# Nanobody variants against a bacteriophage CI repressor N-terminal domain-containing protein

A surface that mixes positive charge with hydrocarbon poses an awkward problem for a binder. Lysine and arginine are costly to take out of water unless they find a partner, while nonpolar side chains gain from being covered. The site considered here, on a bacteriophage CI repressor N-terminal domain-containing protein, had both kinds side by side, along with small polar residues, on helices and adjoining loops.

Target sequence: MIKFDNSRNVINRILSAYKLKTVKSLADRWDITASVIGSRVQRNTFPSDFVIKCILDTGADLKWLCTGEGEPNIDGIKTEKKSIELSSEALEKLERIAALKNSGAITDDEYQLLKSSIFNK

Starting nanobody (VHH) sequence: EVQLVESGGGVVQPGRSLRLSCAASGFTISNYFMHWVRQAPGKGLEWIGNIYVGGETDYNPSLKSLVTISRDDSTNTLYLQMNSLRAEDTAIYYCARGNFWEDDVEDFEYWGKGTLVTVSS

Here is the predicted structure of the unmutated complex.
């Protein structure tokens, strides 16, 4: 299970990173319906795809997005390396390993290793 | 139980400064958008500003030069600093927790009881 407090708080931090105030405005930014975001809140599982997209778009800190701890690291300074495109397969892999962690099938350490192999390749 | 309690209101002379406090309980204020709103006698609600989850602030353009919003995460307290107060700043001042779905002042989910500020010679 990924250490995070809950999906509503994670999405609130994502909103803050984009300087948006509502789920509707985030849905418009992402060209999806607001119900897609709302259903992730109701499932209360780690929204890994939303978190990854937010990091790539805004540079927000992963630990802060997941837990609220630490610095948000949201600023006008963009890291060039964070603009690396993620394939649909990489996004699917990230969702699968997040689900494995949430179910307890893998440990936090195993999750971090698998995630880093997706990003650092 | 979610509660918001404003304090620090009272009678002040024009030109003086005042800092209002909003003690939050039942939730962690750094996980939510928090707002200050005021209502002058016989007038509607006027939005003053908000603090984003990440700590950035946004203000009503007409009040921007007079107010500063901050929070102290260790005490779970929201602040409103007001400077160069005028008679027209006489109002009941409220803190409120933002609505996940709507950014309309009337739709904020939780409100304090308010604290009265009277600016009088």
């Amino acid at each position: 299970m990924i250490k995070f407090d809950n999906s509503r708080n994670v999405i609130n931090r994502i909103l803050s990173a984009y300087k948006l105030k509502t789920v509707k405005s985030l849905a418009d930014r992402w060209d999806i319906t607001a119900s897609v975001i709302g259903s992730r809140v109701q499932r209360n599982t780690f929204p890994s795809d939303f978190v990854i997209k937010c990091i790539l778009d805004t540079g927000a800190d992963l630990k802060w997005l997941c837990t609220g701890e630490g610095e948000p690291n949201i600023d006008g300074i963009k890291t060039e390396k964070k603009s690396i495109e993620l394939s649909s397969e990489a996004l699917e892999k990230l969702e699968r390993i997040a689900a494995l962690k949430n179910s307890g099938a893998i440990t936090d350490d195993e999750y971090q290793l698998l995630k880093s192999s997706i990003f650092n390749k | 139980e979610v509660q918001l309690v404003e304090s620090g209101g009272g009678v002040v002379q024009p030109g003086r400064s005042l800092r209002l406090s909003c003690a939050a309980s039942g939730f962690t204020i750094s996980n939510y958008f928090m707002h200050w709103v005021r209502q002058a006698p016989g007038k509607g609600l006027e939005w003053i500003g908000n603090i984003y989850v990440g700590g950035e602030t946004d203000y009503n353009p007409s009040l921007k030069s007079l107010v500063t919003i901050s929070r102290d995460d260790s005490t779970n307290t929201l602040y409103l600093q007001m400077n160069s107060l005028r008679a027209e700043d006489t109002a009941i001042y409220y803190c409120a927790r933002g609505n996940f779905w709507e950014d309309d002042v009337e739709d904020f989910e939780y409100w304090g009881k308010g604290t009265l500020v009277t600016v009088s010679s």

All structures and judgments of binding below came from prediction, and none was measured. In each round, a script made one change to the best design so far, and the variant was compared with that design. Residues are numbered sequentially along each chain, without an antibody numbering scheme.

## 1. N to Y at position 31

Changing N to Y at position 31, in CDR1, gave a variant that ranked worse than the starting design. The asparagine had rested against target N9 and hydrogen-bonded to target R13, with a backbone hydrogen bond to target N12. The tyrosine variant could not be placed reliably on the target and was dropped. Its ring may have been too large for this polar spot.

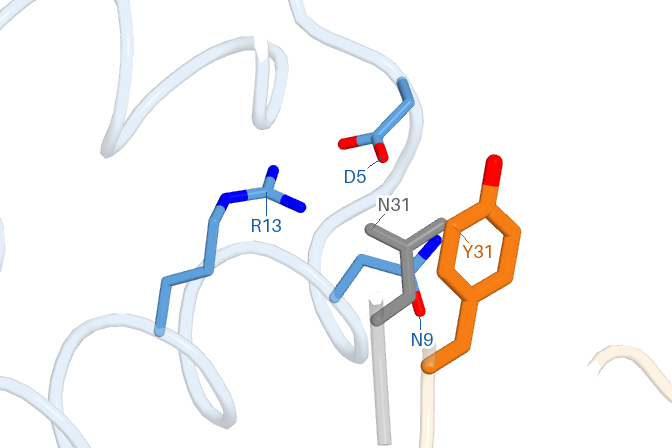
N to Y at position 31, with the old side chain in gray, the new one in orange, and target D5, N9 and R13 in blue. These views use one predicted model apiece and draw its polar contacts as dashes; the text goes by what most predictions agree on, which may be fewer bonds.

## 2. N to H at position 99

Predicted affinity fell with N to H at position 99, in CDR3, so the asparagine stayed. It had only grazed target K21, yet the histidine variant yielded no trustworthy model of the complex. So marginal a contact did not explain the result.

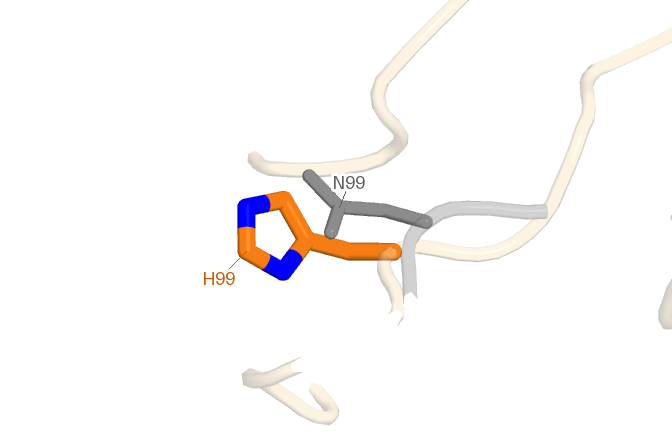
N to H at position 99, with no target residue near enough to be drawn.

## 3. N to Y at position 50

The variant with N to Y at position 50, in CDR2, was expected to be a weaker binder and was set aside. Binder N50 had formed a hydrogen bond with target K21, whereas the binding geometry with tyrosine was uncertain. Binder F33, Y52, D58 and D103 also gathered around that lysine, which plausibly left little room for another ring.

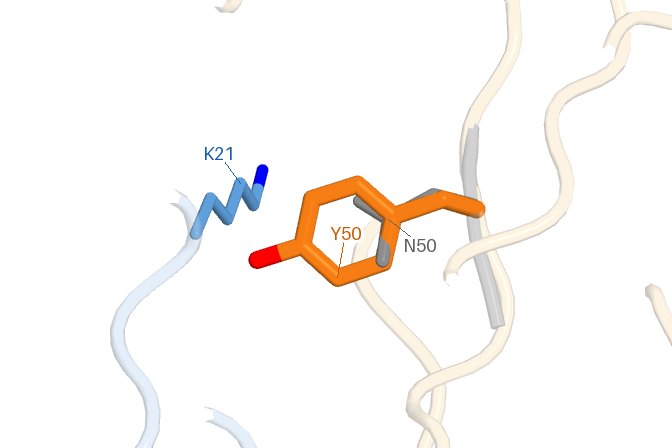
N to Y at position 50 beside target K21, with the variant superimposed on the earlier design's pose.

## 4. N to Q at position 31

With N to Q at position 31, the ranking was essentially unchanged, and the starting design remained the best design so far. Glutamine preserved the packing against target N9 and the backbone hydrogen bond to target N12. It gave up the hydrogen bond to target R13 and formed one with N9. The exchange appeared to be an even one, suggesting that this position accepted either amide more readily than a bulky aromatic group.

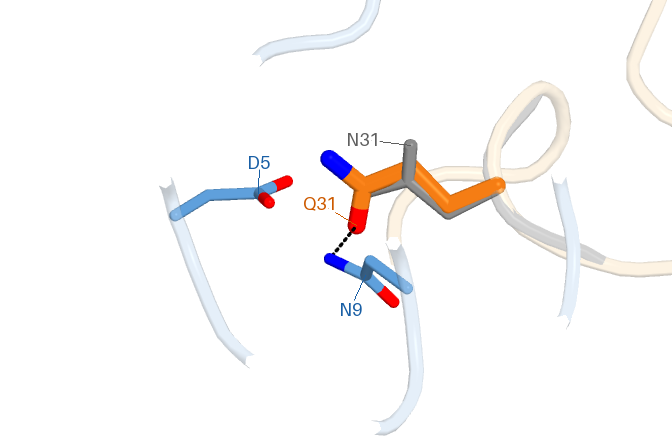
N to Q at position 31 near target D5 and N9, with the old binder superimposed on the new pose.

## 5. Y to R at position 52

A change of Y to R at position 52, in CDR2, ranked worse and was not kept. The tyrosine had lain against target S16, K19 and K21. No dependable arrangement emerged for the arginine variant, but a positive charge placed between these lysines would be expected to repel them.

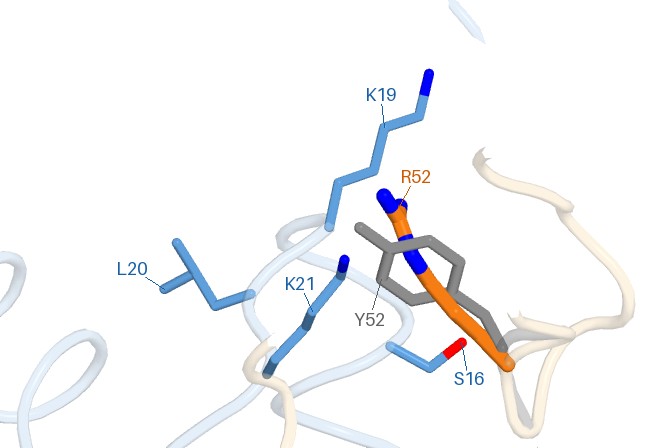
Y to R at position 52, overlaid on the earlier pose, with target S16, K19, L20 and K21.

## 6. G to W at position 54

Changing G to W at position 54, also in CDR2, lowered predicted affinity, and glycine was retained. It had made a backbone hydrogen bond to target S16, while the tryptophan variant had no well-defined placement. Glycine lets a loop turn tightly and approach a surface closely, and a large indole may have interfered with either.

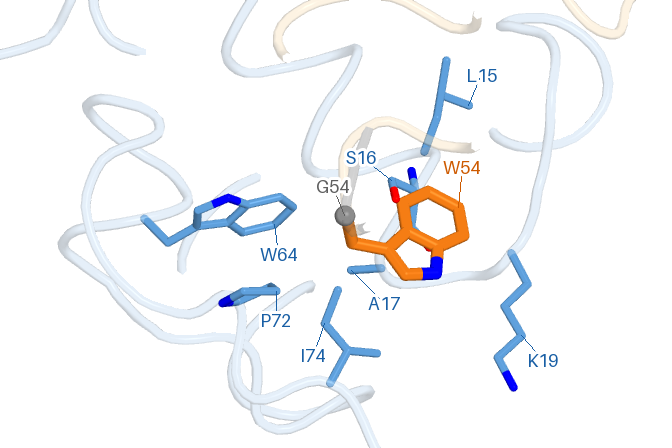
G to W at position 54, overlaid on the earlier pose, with target residues including S16, K19, W64 and P72.

## 7. E to V at position 109

A weaker binder was predicted for E to V at position 109, in CDR3, and the change was discarded. The glutamate had formed a salt bridge with target R8. Valine cannot pair with a charge, and the model containing it was too uncertain to interpret. Because binder R97 also lay close to target R8, the glutamate may have helped to offset repulsion between the arginines.

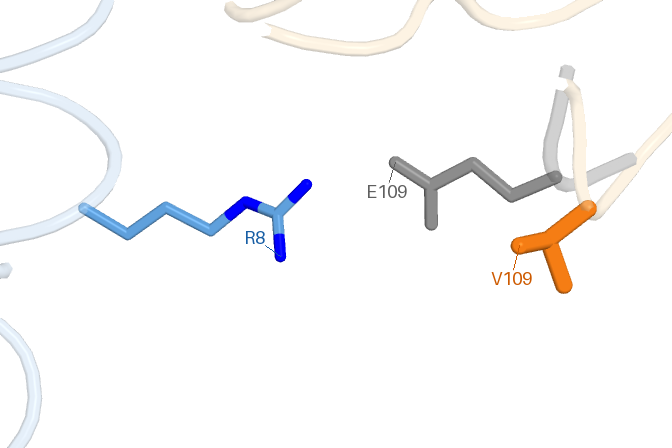
E to V at position 109, overlaid on the earlier pose, with target R8.

## 8. D to N at position 58

The design ranked worse after D to N at position 58, in CDR2, so the aspartate stayed. It had been salt-bridged to target K21, and the prediction did not settle on a binding mode for the amide. These side chains are nearly the same size and shape, which pointed to the negative charge as the useful feature.

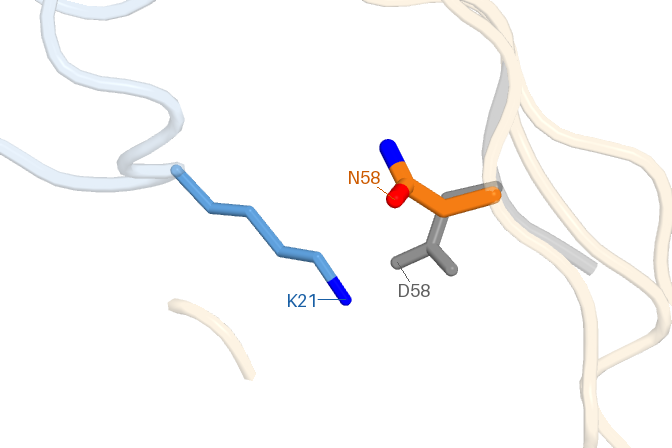
D to N at position 58, shown with target K21.

## 9. V to P at position 53

Changing V to P at position 53, in CDR2, gave a variant that ranked far better and became the best design so far. Valine had packed against target N12, R13 and W64. Proline kept N12, left the others and settled against target S16. Elsewhere, binder F33 lost its contact with S16, and binder N50 lost its hydrogen bond to target K21.

The contacts alone did not account for so large a gain. Proline restricts the backbone, and one possibility was that it held CDR2 in a shape suited to the target helix.

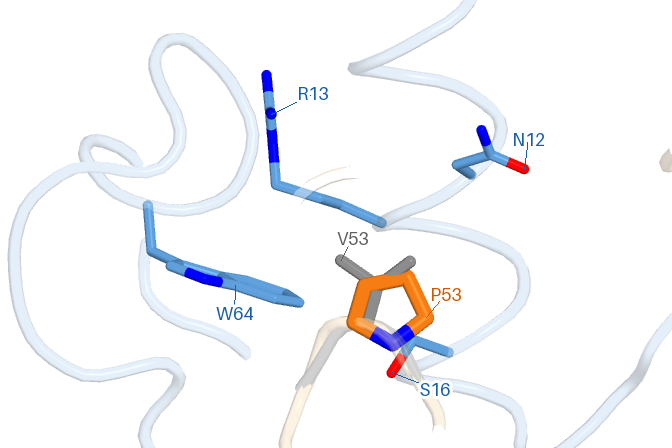
V to P at position 53, shown with target N12, R13, S16 and W64.

## 10. Y to E at position 52

Predicted affinity fell sharply when Y to E at position 52 was made in the design carrying P53, and the tyrosine was kept. Glutamate touched target S16 and hydrogen-bonded to it, but lacked the ring's packing against target K19 and K21. Binder D58 and D103 also stopped packing against K21.

New contacts from binder F33, P53 and D103, to target S16, R13 and T22 respectively, did not make up the difference. An acid might seem a natural neighbor for lysines, but covering their hydrocarbon stems appeared to matter more here.

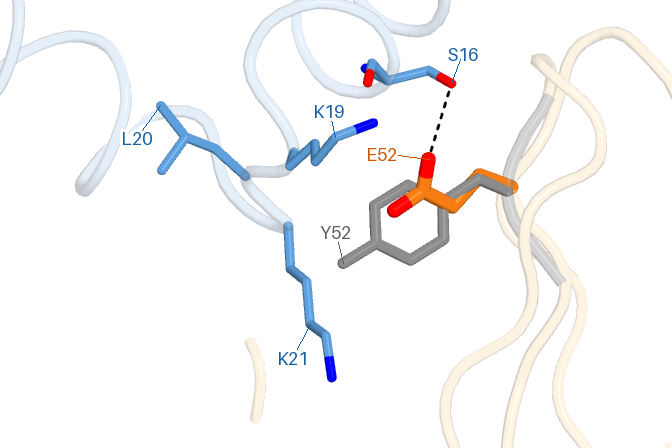
Y to E at position 52, shown with target S16, K19, L20 and K21.

## 11. P to Y at position 53

The variant with P to Y at position 53 was expected to be a much weaker binder and was rejected. Proline had fitted against target N12 and S16, whereas tyrosine left the nanobody's placement in doubt. Extra bulk against the helix, a looser backbone or both could have been responsible.

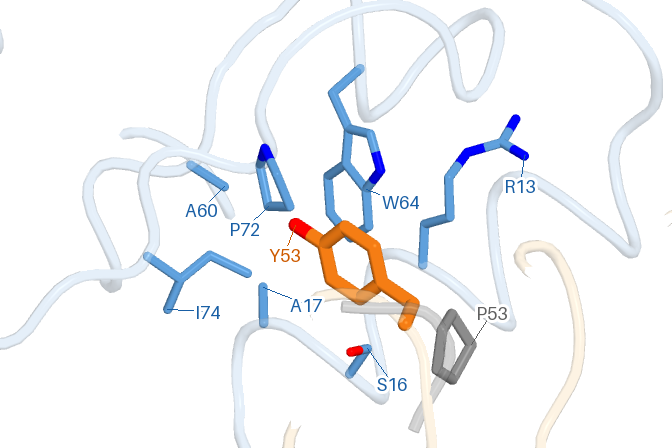
P to Y at position 53, overlaid on the earlier pose, with target residues including R13, S16 and W64.

## 12. F to Y at position 100

A change of F to Y at position 100, in CDR3, ranked worse and was not carried forward. Phenylalanine had nestled among target R8, I11, N12, L15, V23 and V41, with a hydrogen bond between its backbone and that of V23. Tyrosine kept this bond and much of the packing but lost contact with N12 and L15. The pocket was largely nonpolar, and the added hydroxyl, which gained no hydrogen bond, probably kept the ring from seating as well.

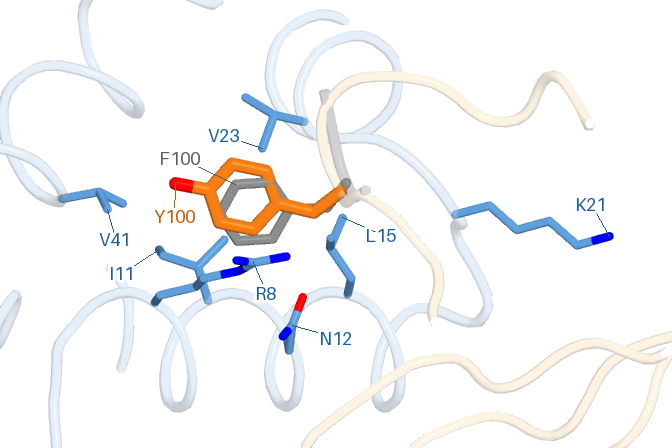
F to Y at position 100 among target R8, I11, N12, L15, K21, V23 and V41.

## 13. N to Y at position 31

Repeating N to Y at position 31, now alongside binder P53, caused a large drop in predicted affinity, and the asparagine stayed. It had still been packing against target N9 and hydrogen-bonding with target N12 and R13. As in round 1, tyrosine gave no credible model of the complex, suggesting that the ring fitted poorly whether position 53 held valine or proline.

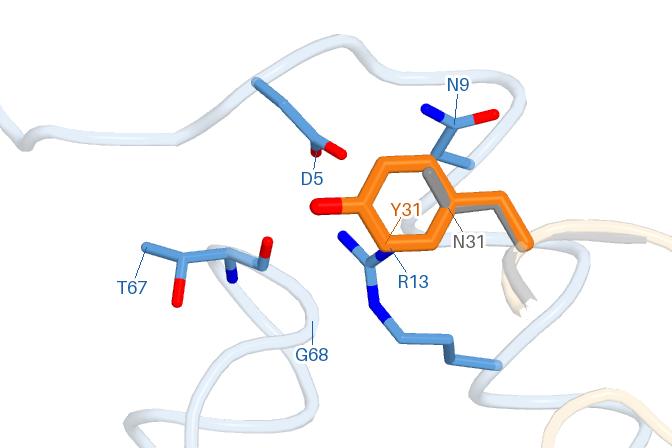
N to Y at position 31, overlaid on the earlier pose, with target D5, N9, R13, T67 and G68.

## 14. P to F at position 53

With P to F at position 53, the design ranked far worse, so proline was retained. Its fit against target N12 and S16 gave way to a complex that could not be modelled with confidence. Since phenylalanine fared like tyrosine, the hydroxyl was unlikely to have been the problem in round 11. Ring size or the loss of proline's constraint remained the likelier cause.

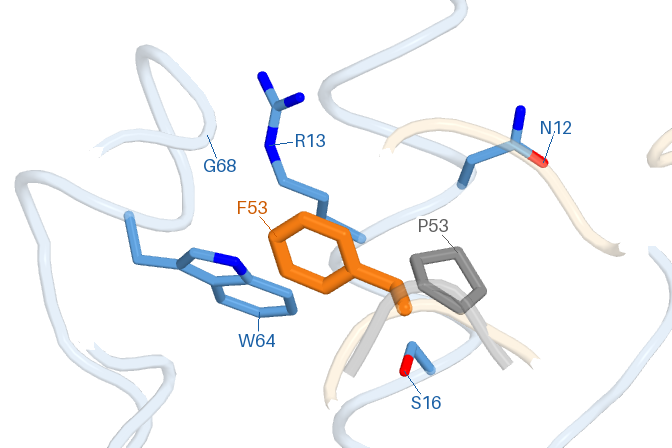
P to F at position 53, overlaid on the earlier pose, with target N12, R13, S16, W64 and G68.

## 15. N to D at position 50

Predicted affinity rose with N to D at position 50, and D50 joined P53 in the best design so far. The asparagine had by this stage only brushed target K21, whereas aspartate formed a salt bridge with it. Binder F33 regained its contact with target S16, and binder D103 ceased to pack against K21. The result mirrored round 8: at both positions 50 and 58, the acid outranked the matching amide, consistent with a preference for negative charge around the tip of this lysine.

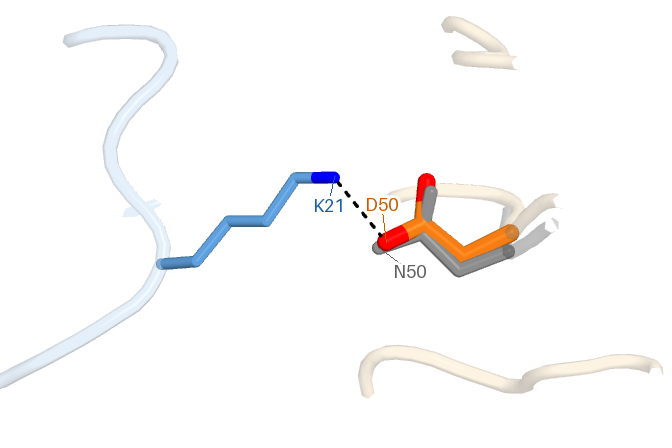
N to D at position 50, shown with target K21.

## 16. Y to D at position 52

Changing Y to D at position 52 was expected to weaken binding, and the variant was dropped. Like glutamate, aspartate packed against target S16 and hydrogen-bonded to it, without the tyrosine's contacts to target K19 and K21. Packing was also lost between binder F33 and target S16, and between binder E56 and target K19. Again, a new hydrogen bond seemed a poor trade for the ring's broad surface.

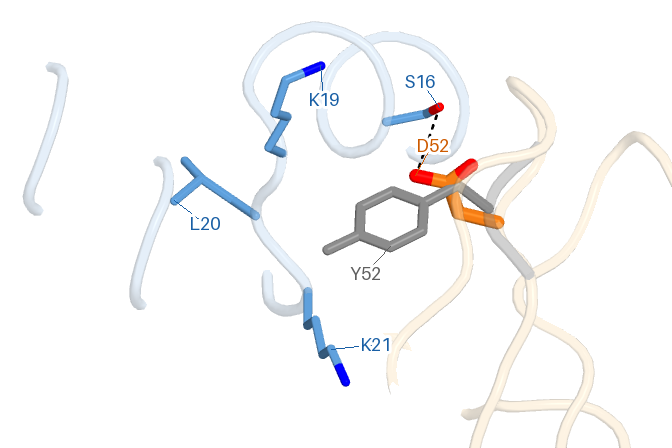
Y to D at position 52, shown with target S16, K19, L20 and K21.

## 17. Y to M at position 52

The variant carrying Y to M at position 52 ranked worse, leaving tyrosine in place. Methionine maintained the packing against target S16 and K19 but lost that against target K21. Nonpolar character alone therefore appeared insufficient, perhaps because a flexible chain could not span the lysines as a flat ring did.

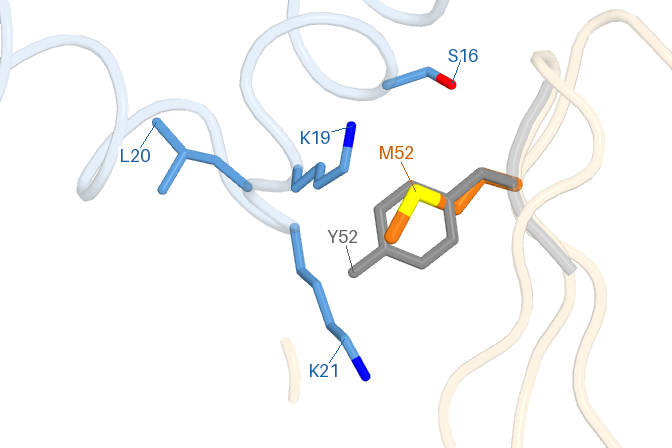
Y to M at position 52, shown with target S16, K19, L20 and K21.

## 18. E to S at position 102

A stronger binder was predicted for E to S at position 102, in CDR3, and the change was kept. Both side chains made only glancing contact with target T22, so the local contacts offered no explanation. The nanobody did shift on the target, and the smaller, neutral residue may have allowed a better overall fit.

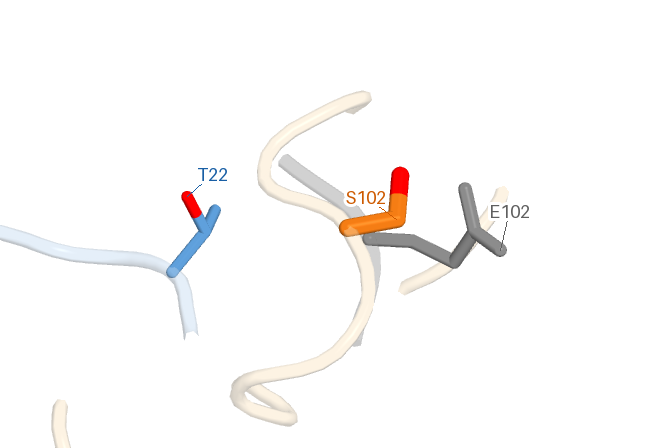
E to S at position 102, shown with target T22.

## The final design

The best design overall combined V to P at position 53, N to D at position 50 and E to S at position 102. It ranked far better than the starting design, and its interface was predicted with confidence.

Final sequence: EVQLVESGGGVVQPGRSLRLSCAASGFTISNYFMHWVRQAPGKGLEWIGDIYPGGETDYNPSLKSLVTISRDDSTNTLYLQMNSLRAEDTAIYYCARGNFWSDDVEDFEYWGKGTLVTVSS

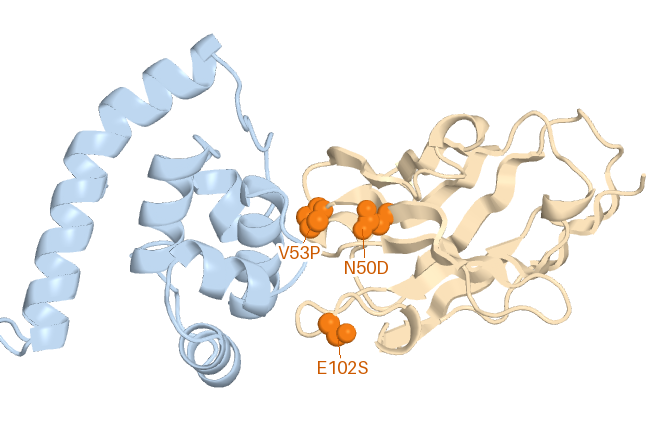
The whole final complex, with the target in pale blue, the binder in pale orange and the side chains that differ from the start as orange spheres.

## What this target wants from a binder

The predictions favored acids placed where they could pair directly with the target's basic residues: binder D50 and D58 with target K21, and binder E109 with target R8. Binder E56 paired similarly with target K19, although it was never varied. Negative charge was not favored everywhere, since serine outranked glutamate at position 102, on the edge of the interface.

Aromatic rings were preferred at binder positions 52 and 100. Tyrosine at 52, lying across target S16, K19 and K21, outranked arginine, both acids and methionine. Phenylalanine at 100 suited the pocket lined by target I11, L15, V23 and V41 better than tyrosine did. Binder Y32, F33, W101 and D103 supplied further packing in the final model, but their importance went untested.

Along the helix bearing target N9, N12, R13 and S16, the predictions favored compact or polar binder residues: an amide at 31, proline at 53 and glycine at 54. They argued against large rings at 31, 50, 53 and 54, against histidine at 99, and against removing the charge at 58 or 109.